Antibody Fv variants against a CHHC U11-48K-type domain-containing protein

An arginine on a strand of the target, a CHHC U11-48K-type domain-containing protein, met both chains of the starting antibody Fv. The rest of the site comprised other strand residues, a short loop and a helical surface. All structures and binding outcomes described here came from a model, and none was measured.

Target sequence: MTEELQCLLDQYPVFEYNERQKLRCTLTGHEIPSCFDQLDHYVKTSKFLRAWKIHQIMKEYGEYFDDIGPHEFGCKITRKVIAKDPDDLLRHINGKKFKKDLEKGLFVSMTLNK

Starting Fv: VH: QVQLQESGPGLVKPSETLSLTCTVSGFSISKNAVHWVRQAPGKGLEWLGVINGINYTTYNTPFTSRLTISVDTSKNQFSLKLSSVTAADTAVYYCARFHKMALDHWGQGTLVTVSS VL: EIVLTQSPDFQSVTPKEKVTITCRASQSVSKYLHWYQQKPDQSPKLLIKHASTLESGIPSRFSGSGSGTDFTLTINSLEAEDAATYYCQQGQSDPSTFGQGTKLEIK

Structure prediction before any mutation:
């Protein structure tokens, strides 16, 4: 049980113990008993998986976005507002405007660094 | 503490190039966009353009042939050059930080007068 | 280009009165409309972002509302220091645009 719990915590490194020895999800604020069955159930919920997917996207692309509210990001590159939704974020990041604007900035940066 | 400060010559002759500098502190110059906005005496605000933290620029349509905005990260500076100026370019020029989709900090502005 | 039209252009008001300024966009900007205050000989100051979010350090007598094309800035109990010109601004569609401004004076 303790080894199984620790394995799951290592897989989803977004939980913190509180003073009552419960786990708090840093992405959602939800508190969960510190046992394997409760954590395993929680990480399979749609609420957690949605937050987890956004977290993974923002680890790679977060420098290009501002958090502008509970439901939206603002893209610093394109100045567009994007819903806090994995599909909307990926569609934007894979879109022609984001790629073109990002690539133009990277090209100018490389030229200046010569 | 976020600060922006415009500087440059206060007087520019017609047909010459207006050149301004915005010196910034308190935020990551490589990760934040800066907008340039001007205000003719007694008039409203006019958006000129933006440069993002990766040196990509967008200009307001009337200025695309005359305006250049750039960044020098080693000096914490943004620059604006407006060529072929006329009396219509007389204005207070502002730089402003773009953060969370709004212009949350502005410089104090610098007046540029175009006169012979 | 999205045109922002403010109303009124000018208003003379008595302290402690409620003041309402409107901004109408020529096409939808969702909620991404911002309000700035500019006092004489000063730079603009962000008051409200995203239609209704009060910027840190701005007095609570200021509030904003609206979505789409119709937006309102409200000052619930006007103070003498609120004499200024107020601008709305959108940055959702290039080029970014400002309203023409609304000048408030104290009677």
């Amino acid at each position: 049980m303790t080894e199984e719990l620790q394995c799951l915590l290592d897989q989803y490194p977004v939980f913190e113990y509180n003073e009552r020895q419960k786990l708090r999800c840093t992405l959602t604020g939800h508190e969960i008993p510190s046992c394997f069955d409760q954590l395993d159930h929680y990480v399979k919920t749609s609420k957690f998986l949605r937050a987890w997917k956004i977290h993974q996207i923002m680890k790679e692309y977060g420098e290009y976005f501002d958090d502008i509210g509970p439901h939206e990001f603002g893209c610093k590159i394109t100045r567009k507002v994007i819903a806090k939704d994995p599909d909307d974020l990926l569609r934007h990041i894979n879109g022609k405007k984001f790629k073109k604007d990002l690539e133009k900035g990277l090209f100018v940066s490389m030229t200046l660094n010569k | 503490q976020v600060q922006l400060q415009e500087s440059g010559p206060g007087l520019v002759k017609p047909s010459e190039t207006l050149s301004l500098t915005c010196t910034v502190s308190g935020f990551s110059i490589s990760k934040n966009a800066v907008h340039w906005v001007r205000q003719a005496p007694g008039k409203g605000l006019e958006w000129l353009g933006v440069i993002n933290g990766i040196n990509y620029t967008t200009y307001n349509t009337p200025f695309t042939s005359r305006l250049t905005i750039s960044v020098d990260t080693s000096k914490n500076q943004f620059s604006l050059k407006l060529s072929s100026v006329t009396a219509a370019d007389t204005a207070v020029y502002y730089c402003a930080r773009f953060h969370k989709m709004a212009l949350d900090h502005w410089g104090q502005g610098t007046l540029v007068t175009v006169s012979s | 280009e999205i045109v922002l039209t403010q109303s009124p252009d000018f208003q003379s008001v008595t302290p402690k009165e409620k003041v309402t300024i409107t901004c109408r966009a020529s096409q939808s900007v969702s909620k991404y409309l911002h309000w700035y205050q500019q006092k004489p000989d000063q730079s603009p100051k962000l008051l409200i972002k995203h239609a209704s979010t009060l910027e840190s350090g701005i007095p609570s007598r200021f509030s904003g509302s609206g979505s789409g094309t119709d937006f309102t800035l409200t000052i619930n109990s006007l103070e003498a220091e609120d004499a200024a010109t107020y601008y709305c601004q959108q940055g959702q569609s290039d080029p970014s645009t400002f309203g023409q401004g609304t000048k408030l004076e104290i009677k």

Antibody residues are labelled heavy or light and numbered sequentially along each chain, not by an antibody scheme. At the start, the arginine, target Arg79, formed a salt bridge with light Asp94 and a hydrogen bond with heavy Thr58, and lay against heavy Val50, Phe98 and Met101. CDR-H2 reached the helical surface, while light Lys31 and Tyr32 engaged target Glu72.

The first variant changed heavy Ile54 to Asn and heavy Phe98 to Gln, and its predicted affinity was lower than that of the start. Heavy Ile54 in CDR-H2 had rested on target Ile77, Leu102 and Gly105, and heavy Phe98 in CDR-H3 on target Arg79. The variant could not be placed reliably on the target. Loss of nonpolar packing was a plausible cause, though neither replacement could be singled out.

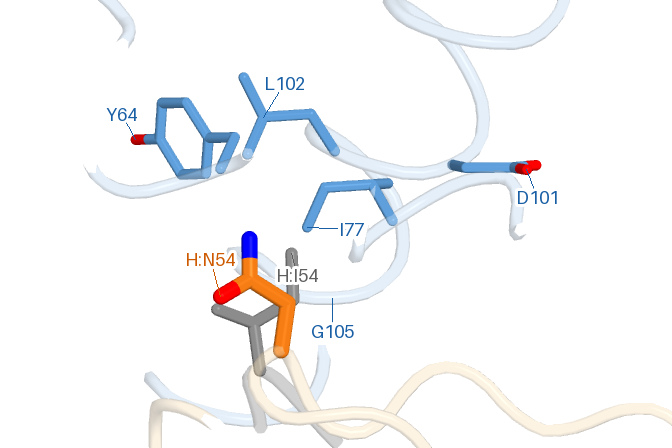
Heavy Ile54 to Asn is shown near target Ile77, Leu102 and Gly105, with the old side chain gray, the new one orange and target residues blue. Each close-up shows one of several predicted models, with close polar atoms joined by dashes; some don't hold up in repeat predictions, and the text doesn't count them.

Changing light Asp94 to Tyr and light Ser96 to Leu, both in CDR-L3, was disfavored by the calculation. Light Asp94 had paired with target Arg79, whereas light Ser96 had no consistent partner. No dependable binding geometry emerged, but a neutral tyrosine could not have preserved the salt bridge. The start remained the best design so far.

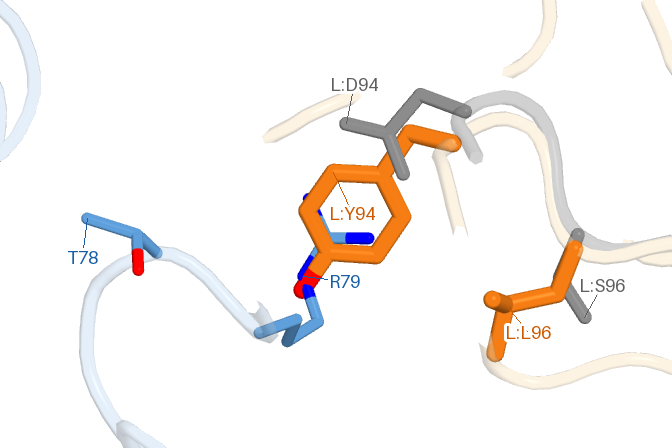
Light Asp94 to Tyr and Ser96 to Leu are overlaid on the earlier pose beside target Thr78 and Arg79.

Heavy Tyr56 to Ser with heavy Thr58 to Asp was computed to be strongly favorable, and this variant became the best design so far. Where the threonine had offered target Arg79 a hydrogen bond, heavy Asp58 lay against it and formed a salt bridge, despite sitting near the like charge of target Asp101. Heavy Tyr56 had hydrogen-bonded to target Asp101 and contacted target Lys104; the smaller serine hydrogen-bonded to that lysine instead. New hydrogen bonds also linked heavy Asn52 to the backbone of target Ile77, and the backbone of heavy Thr57 to target Lys104. Charge pairing and a closer fit of CDR-H2 may both have contributed.

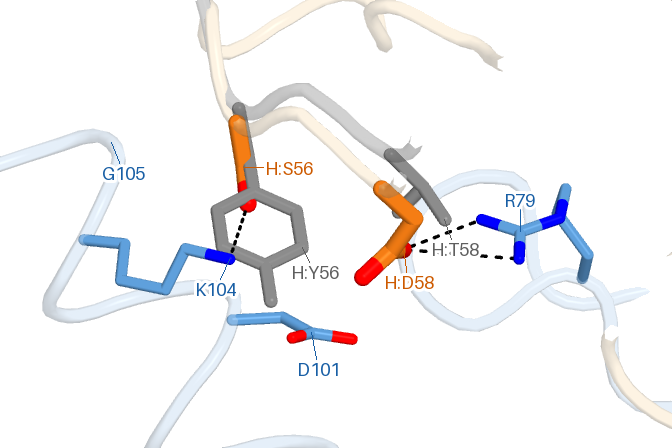
Heavy Tyr56 to Ser and Thr58 to Asp are shown with target Arg79, Asp101 and Lys104.

On this new background, heavy Met101 to Gly gave a much lower predicted affinity. The methionine, in CDR-H3, had spanned target Ile68, Gly74, Cys75, Arg79 and Val81, and without it the model found no reliable placement. A long, flexible, nonpolar side chain apparently suited this strand surface, which glycine would leave uncovered while also loosening the loop.

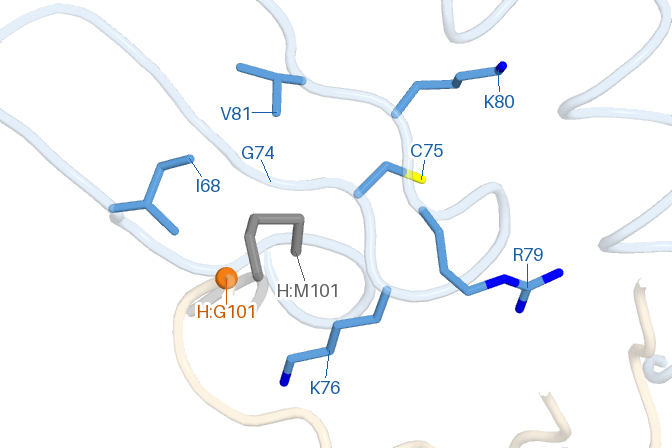
Heavy Met101 to Gly is shown among target Ile68, Gly74, Cys75, Arg79 and Val81.

The next variant combined heavy Asp58 to Tyr with heavy Phe98 to Gln and was strongly disfavored. Both new side chains only grazed target Arg79, so the aspartate's salt bridge and the phenylalanine's packing were gone. Heavy Met101 also lost contact with target Val81, and the backbone hydrogen bonds from heavy Thr57 to target Lys104 and from light Gln92 to target Lys80 disappeared. Disturbing the arginine's surroundings seemed to unsettle the wider interface.

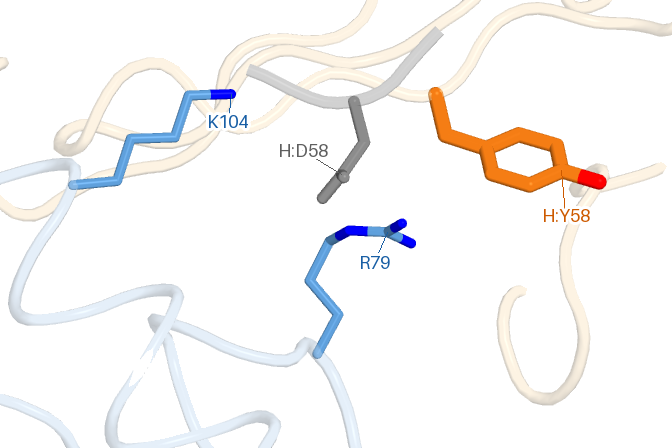
Heavy Asp58 to Tyr is shown with target Arg79 and Lys104.

With heavy Asn52 to Ser and light Gln92 to Arg, predicted affinity was far lower. Heavy Asn52 had hydrogen-bonded to the backbone of target Ile77, while light Gln92 had bonded through its own backbone to target Lys80 and leaned on target Val81. Neither new residue held a persistent contact. Serine may have been too short, and arginine poorly suited to a place beside a lysine, but their effects were not separated.

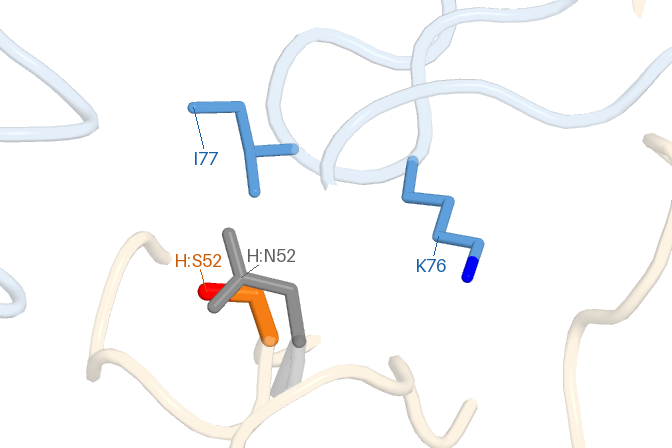
Heavy Asn52 to Ser is shown beside target Lys76 and Ile77.

Heavy Ile54 to Gln together with heavy Met101 to Asp was computed to be highly unfavorable. The isoleucine had covered target Ile77, Leu102 and Gly105, and the methionine the strand patch around target Ile68 and Val81. The modelled complex was too uncertain to assign new contacts. Burying a carboxylate on that largely nonpolar patch would probably be costly, although this pair alone could not apportion the loss.

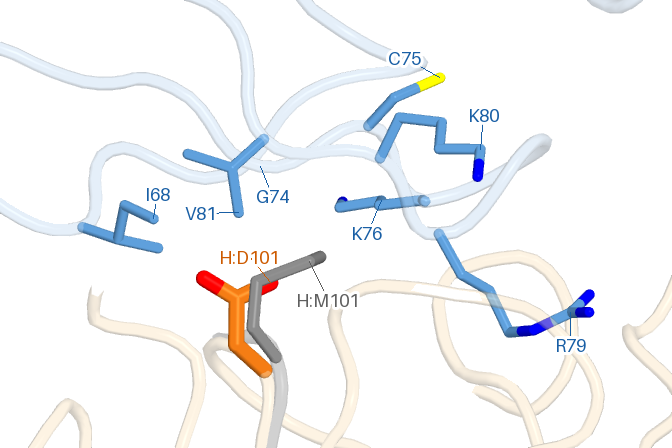
Heavy Met101 to Asp is overlaid on the earlier pose among target Ile68, Gly74, Arg79 and Val81.

The single replacement heavy His99 to Asp was favored by the calculation and was carried forward. The histidine had only brushed target Asp66, and the aspartate put a like charge near it, so the direct contact did not explain the gain. Next door, heavy Lys100 gained a hydrogen bond to the backbone of target Asp67 and lost its packing against target Ile68, suggesting a small rearrangement of CDR-H3.

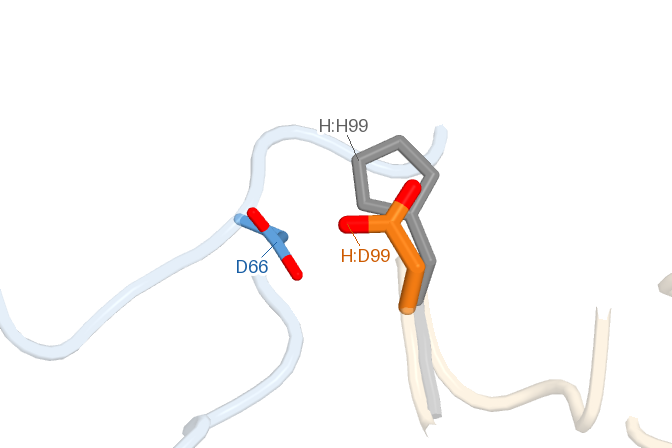
Heavy His99 to Asp is shown beside target Asp66.

Heavy Asp99 to Thr with light Asp94 to Gly had a much lower predicted affinity than the best design so far. The threonine scarcely met target Asp66, and the glycine gave up the salt bridge to target Arg79. Heavy Trp47 now touched that arginine, but heavy Asp58 no longer packed against it, and heavy Lys100 lost its bond to target Asp67. The missing charge pair was a likely contributor, consistent with the earlier variant that carried tyrosine at light position 94.

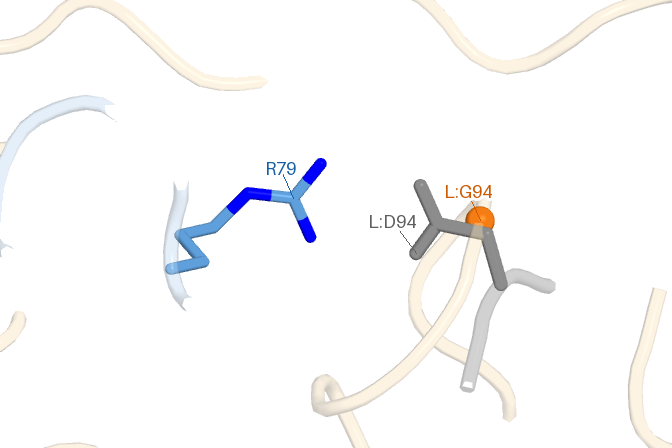
Light Asp94 to Gly is shown beside target Arg79.

Changing heavy Ile54 to Gln and heavy Asn55 to Gln was computed to be favorable, and both replacements joined the best design so far. Heavy Gln54 kept the contacts with target Ile77 and Gly105 but exchanged target Leu102 for Asp101, while heavy Gln55 rested on target Val108 as the asparagine had. Heavy Asn52 gained a hydrogen bond to target Asp101. In return, the bonds from heavy Thr57 to target Lys104 and heavy Lys100 to target Asp67 were lost, as was the packing of heavy Asp58 on target Arg79. Glutamine, with methylene groups behind a polar tip, may have suited this mixed surface, though neither replacement was tested alone.

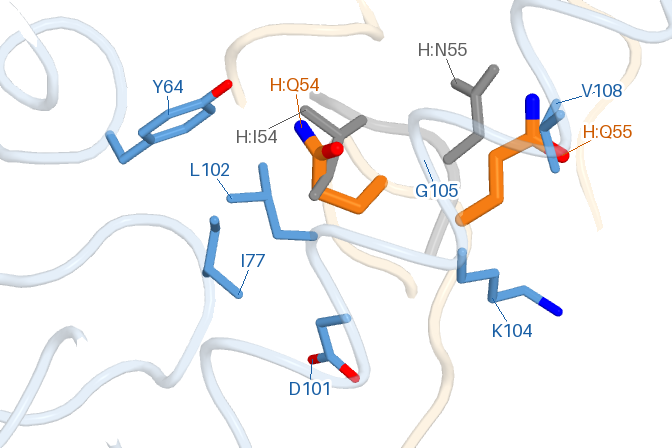
Heavy Ile54 to Gln and Asn55 to Gln are shown with target Ile77, Asp101, Leu102, Gly105 and Val108.

Heavy Met101 to Gly, made in this updated design, was strongly disfavored. Here the methionine had lain across target Ile68, Gly74, Arg79, Lys80 and Val81, and its removal again left no trustworthy pose. The intervening replacements evidently could not compensate for it.

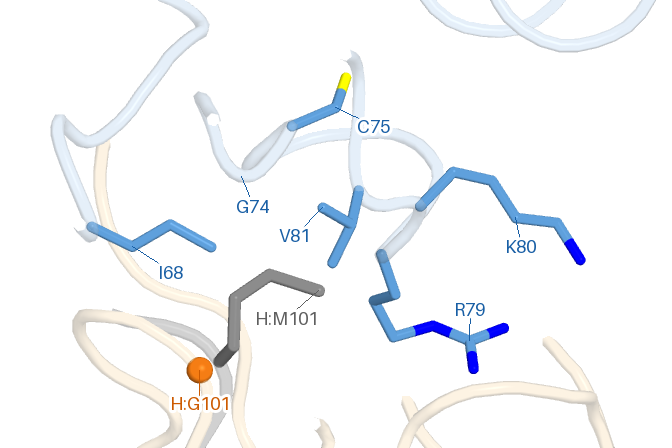
Heavy Met101 to Gly is overlaid on the earlier pose with target Ile68, Gly74, Arg79, Lys80 and Val81.

When heavy Gln55 to Gly accompanied heavy Met101 to Gly, predicted affinity was far lower. The pair removed the side chains that had covered target Val108 and the strand patch, and the model did not settle on a complex. Because losing the methionine had been enough by itself, the variant said little about heavy position 55.

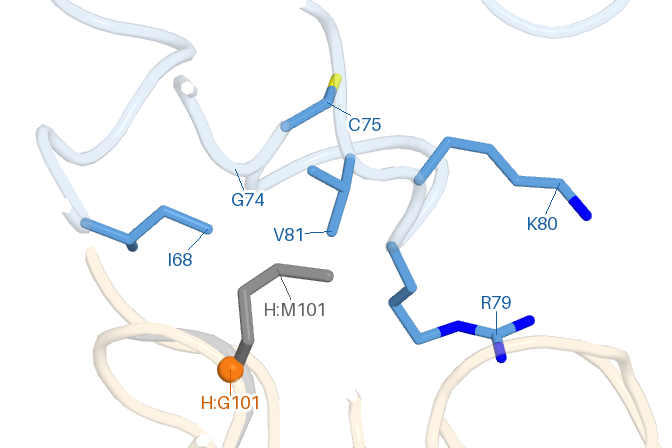
Heavy Met101 to Gly is superimposed on the earlier pose near target Ile68, Cys75, Arg79 and Val81.

Heavy Gln54 to Gly alone was computed to be highly unfavorable. Packing against target Ile77, Asp101 and Gly105 gave way to a marginal contact with target Val108. Heavy Asn52 now lay against target Ile77 but lost its hydrogen bond to target Asp101. Heavy position 54 therefore seemed to need a side chain large enough to bridge the target's loop and helix, as both isoleucine and glutamine had done.

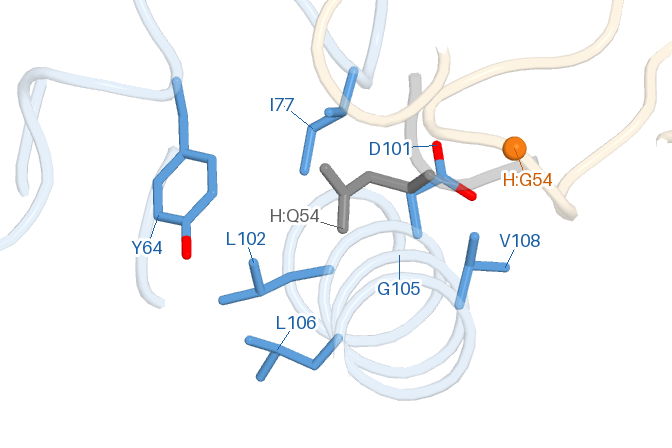
Heavy Gln54 to Gly is shown with target Ile77, Asp101, Gly105 and Val108.

For heavy Met101 to Asp on its own, predicted affinity was much lower. The methionine's broad contact with the target strands was replaced by no well-defined pose, presumably because a short, charged side chain could neither cover target Ile68 and Val81 nor shed its water cheaply. This replacement could thus have accounted for the earlier loss when it was paired with heavy Ile54 to Gln.

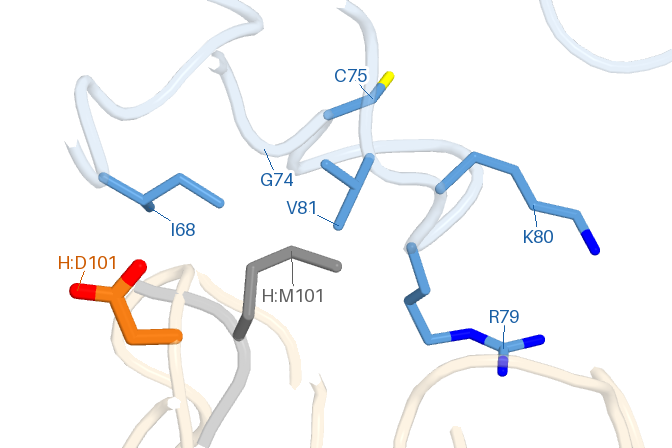
Heavy Met101 to Asp is superimposed on the earlier pose with target Ile68, Gly74, Lys80 and Val81.

Heavy His35 to Tyr, in CDR-H1, left predicted affinity essentially unchanged and was not retained. The histidine had hardly reached target Arg79, whereas the tyrosine lay against it and formed a hydrogen bond. These added contacts brought no computed benefit, perhaps because the arginine was already well supplied with partners.

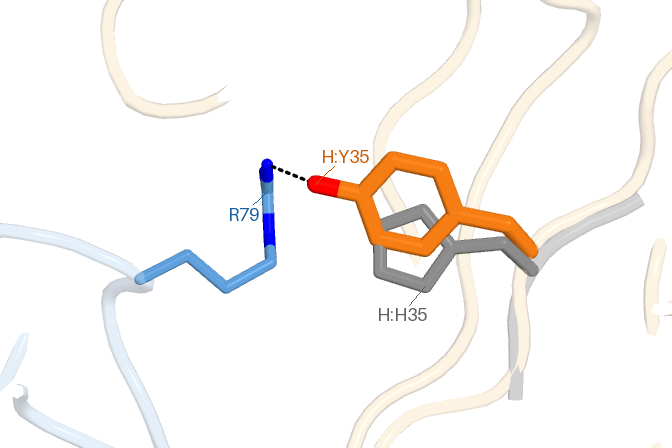
Heavy His35 to Tyr is shown beside target Arg79.

A variant carrying heavy Gln54 to Gly and heavy Asp58 to Glu was strongly disfavored by the calculation. The glycine kept none of the glutamine's contacts. Heavy Asp58 had formed salt bridges with target Arg79 and Lys97, but the glutamate only skimmed the arginine. The longer acid may have fitted poorly, although the glycine had already caused a large loss alone.

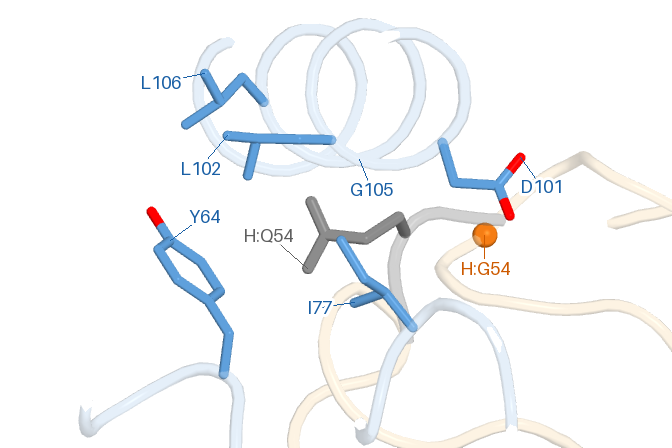
Heavy Gln54 to Gly is shown near target Ile77, Asp101, Leu102 and Gly105.

Heavy Asn52 to Tyr with heavy Lys100 to Val was computed to be very unfavorable. The asparagine had hydrogen-bonded to target Asp101 and the backbone of target Ile77, while the lysine had lain along target Asp66 and bonded to it through its own backbone. No credible placement was obtained. Crowding by the tyrosine ring or distortion of CDR-H3 by the branched valine were both possible causes.

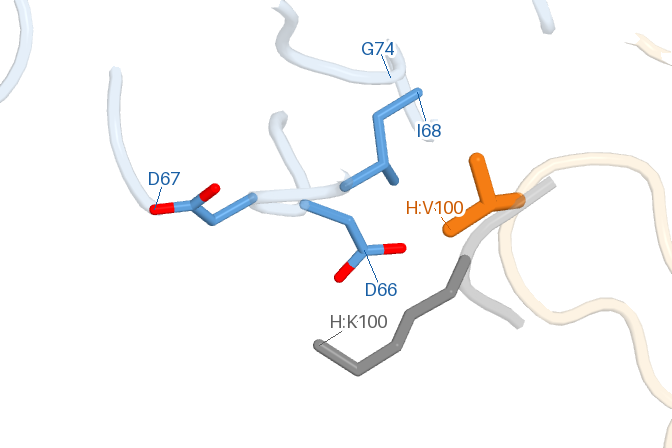
Heavy Lys100 to Val is overlaid on the earlier pose near target Asp66, Asp67 and Ile68.

The best design overall carried heavy Ile54 to Gln, Asn55 to Gln, Tyr56 to Ser, Thr58 to Asp and His99 to Asp, with the light chain unchanged. Its predicted affinity was much higher than that of the start, and its interface was modelled with confidence.

Final Fv: VH: QVQLQESGPGLVKPSETLSLTCTVSGFSISKNAVHWVRQAPGKGLEWLGVINGQQSTDYNTPFTSRLTISVDTSKNQFSLKLSSVTAADTAVYYCARFDKMALDHWGQGTLVTVSS VL: EIVLTQSPDFQSVTPKEKVTITCRASQSVSKYLHWYQQKPDQSPKLLIKHASTLESGIPSRFSGSGSGTDFTLTINSLEAEDAATYYCQQGQSDPSTFGQGTKLEIK

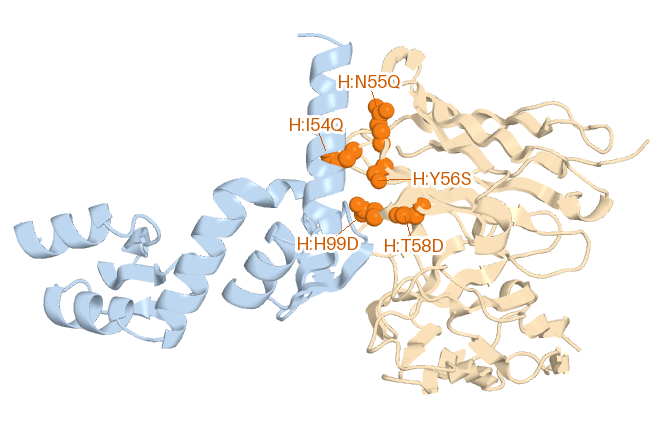
The whole final complex is shown with the target pale blue, the binder pale orange and the side chains that differ from the start as orange spheres.

Taken together, the predictions favored a binder that surrounded target Arg79 with short acidic side chains at heavy 58 and light 94 and with nonpolar packing from heavy Val50 and Phe98, although the evidence for the acids and the phenylalanine came from paired replacements and the valine was never varied. The clearest preferences were for a long, nonpolar methionine at heavy 101, across the target strands, and for a side chain such as glutamine at heavy 54, between target Ile77 and the helix. The favored design also had small hydrogen-bonding residues, heavy Asn52 and Ser56, facing target Asp101, with heavy Gln55 on target Val108, heavy Lys100 on target Asp66 and light Tyr32 on target Glu72. Aspartate was preferred to histidine at heavy 99, for reasons that remained unclear. The calculation argued against glycine at heavy 54, glycine or aspartate at heavy 101, and combinations that removed either acidic partner of the arginine or replaced heavy Asn52.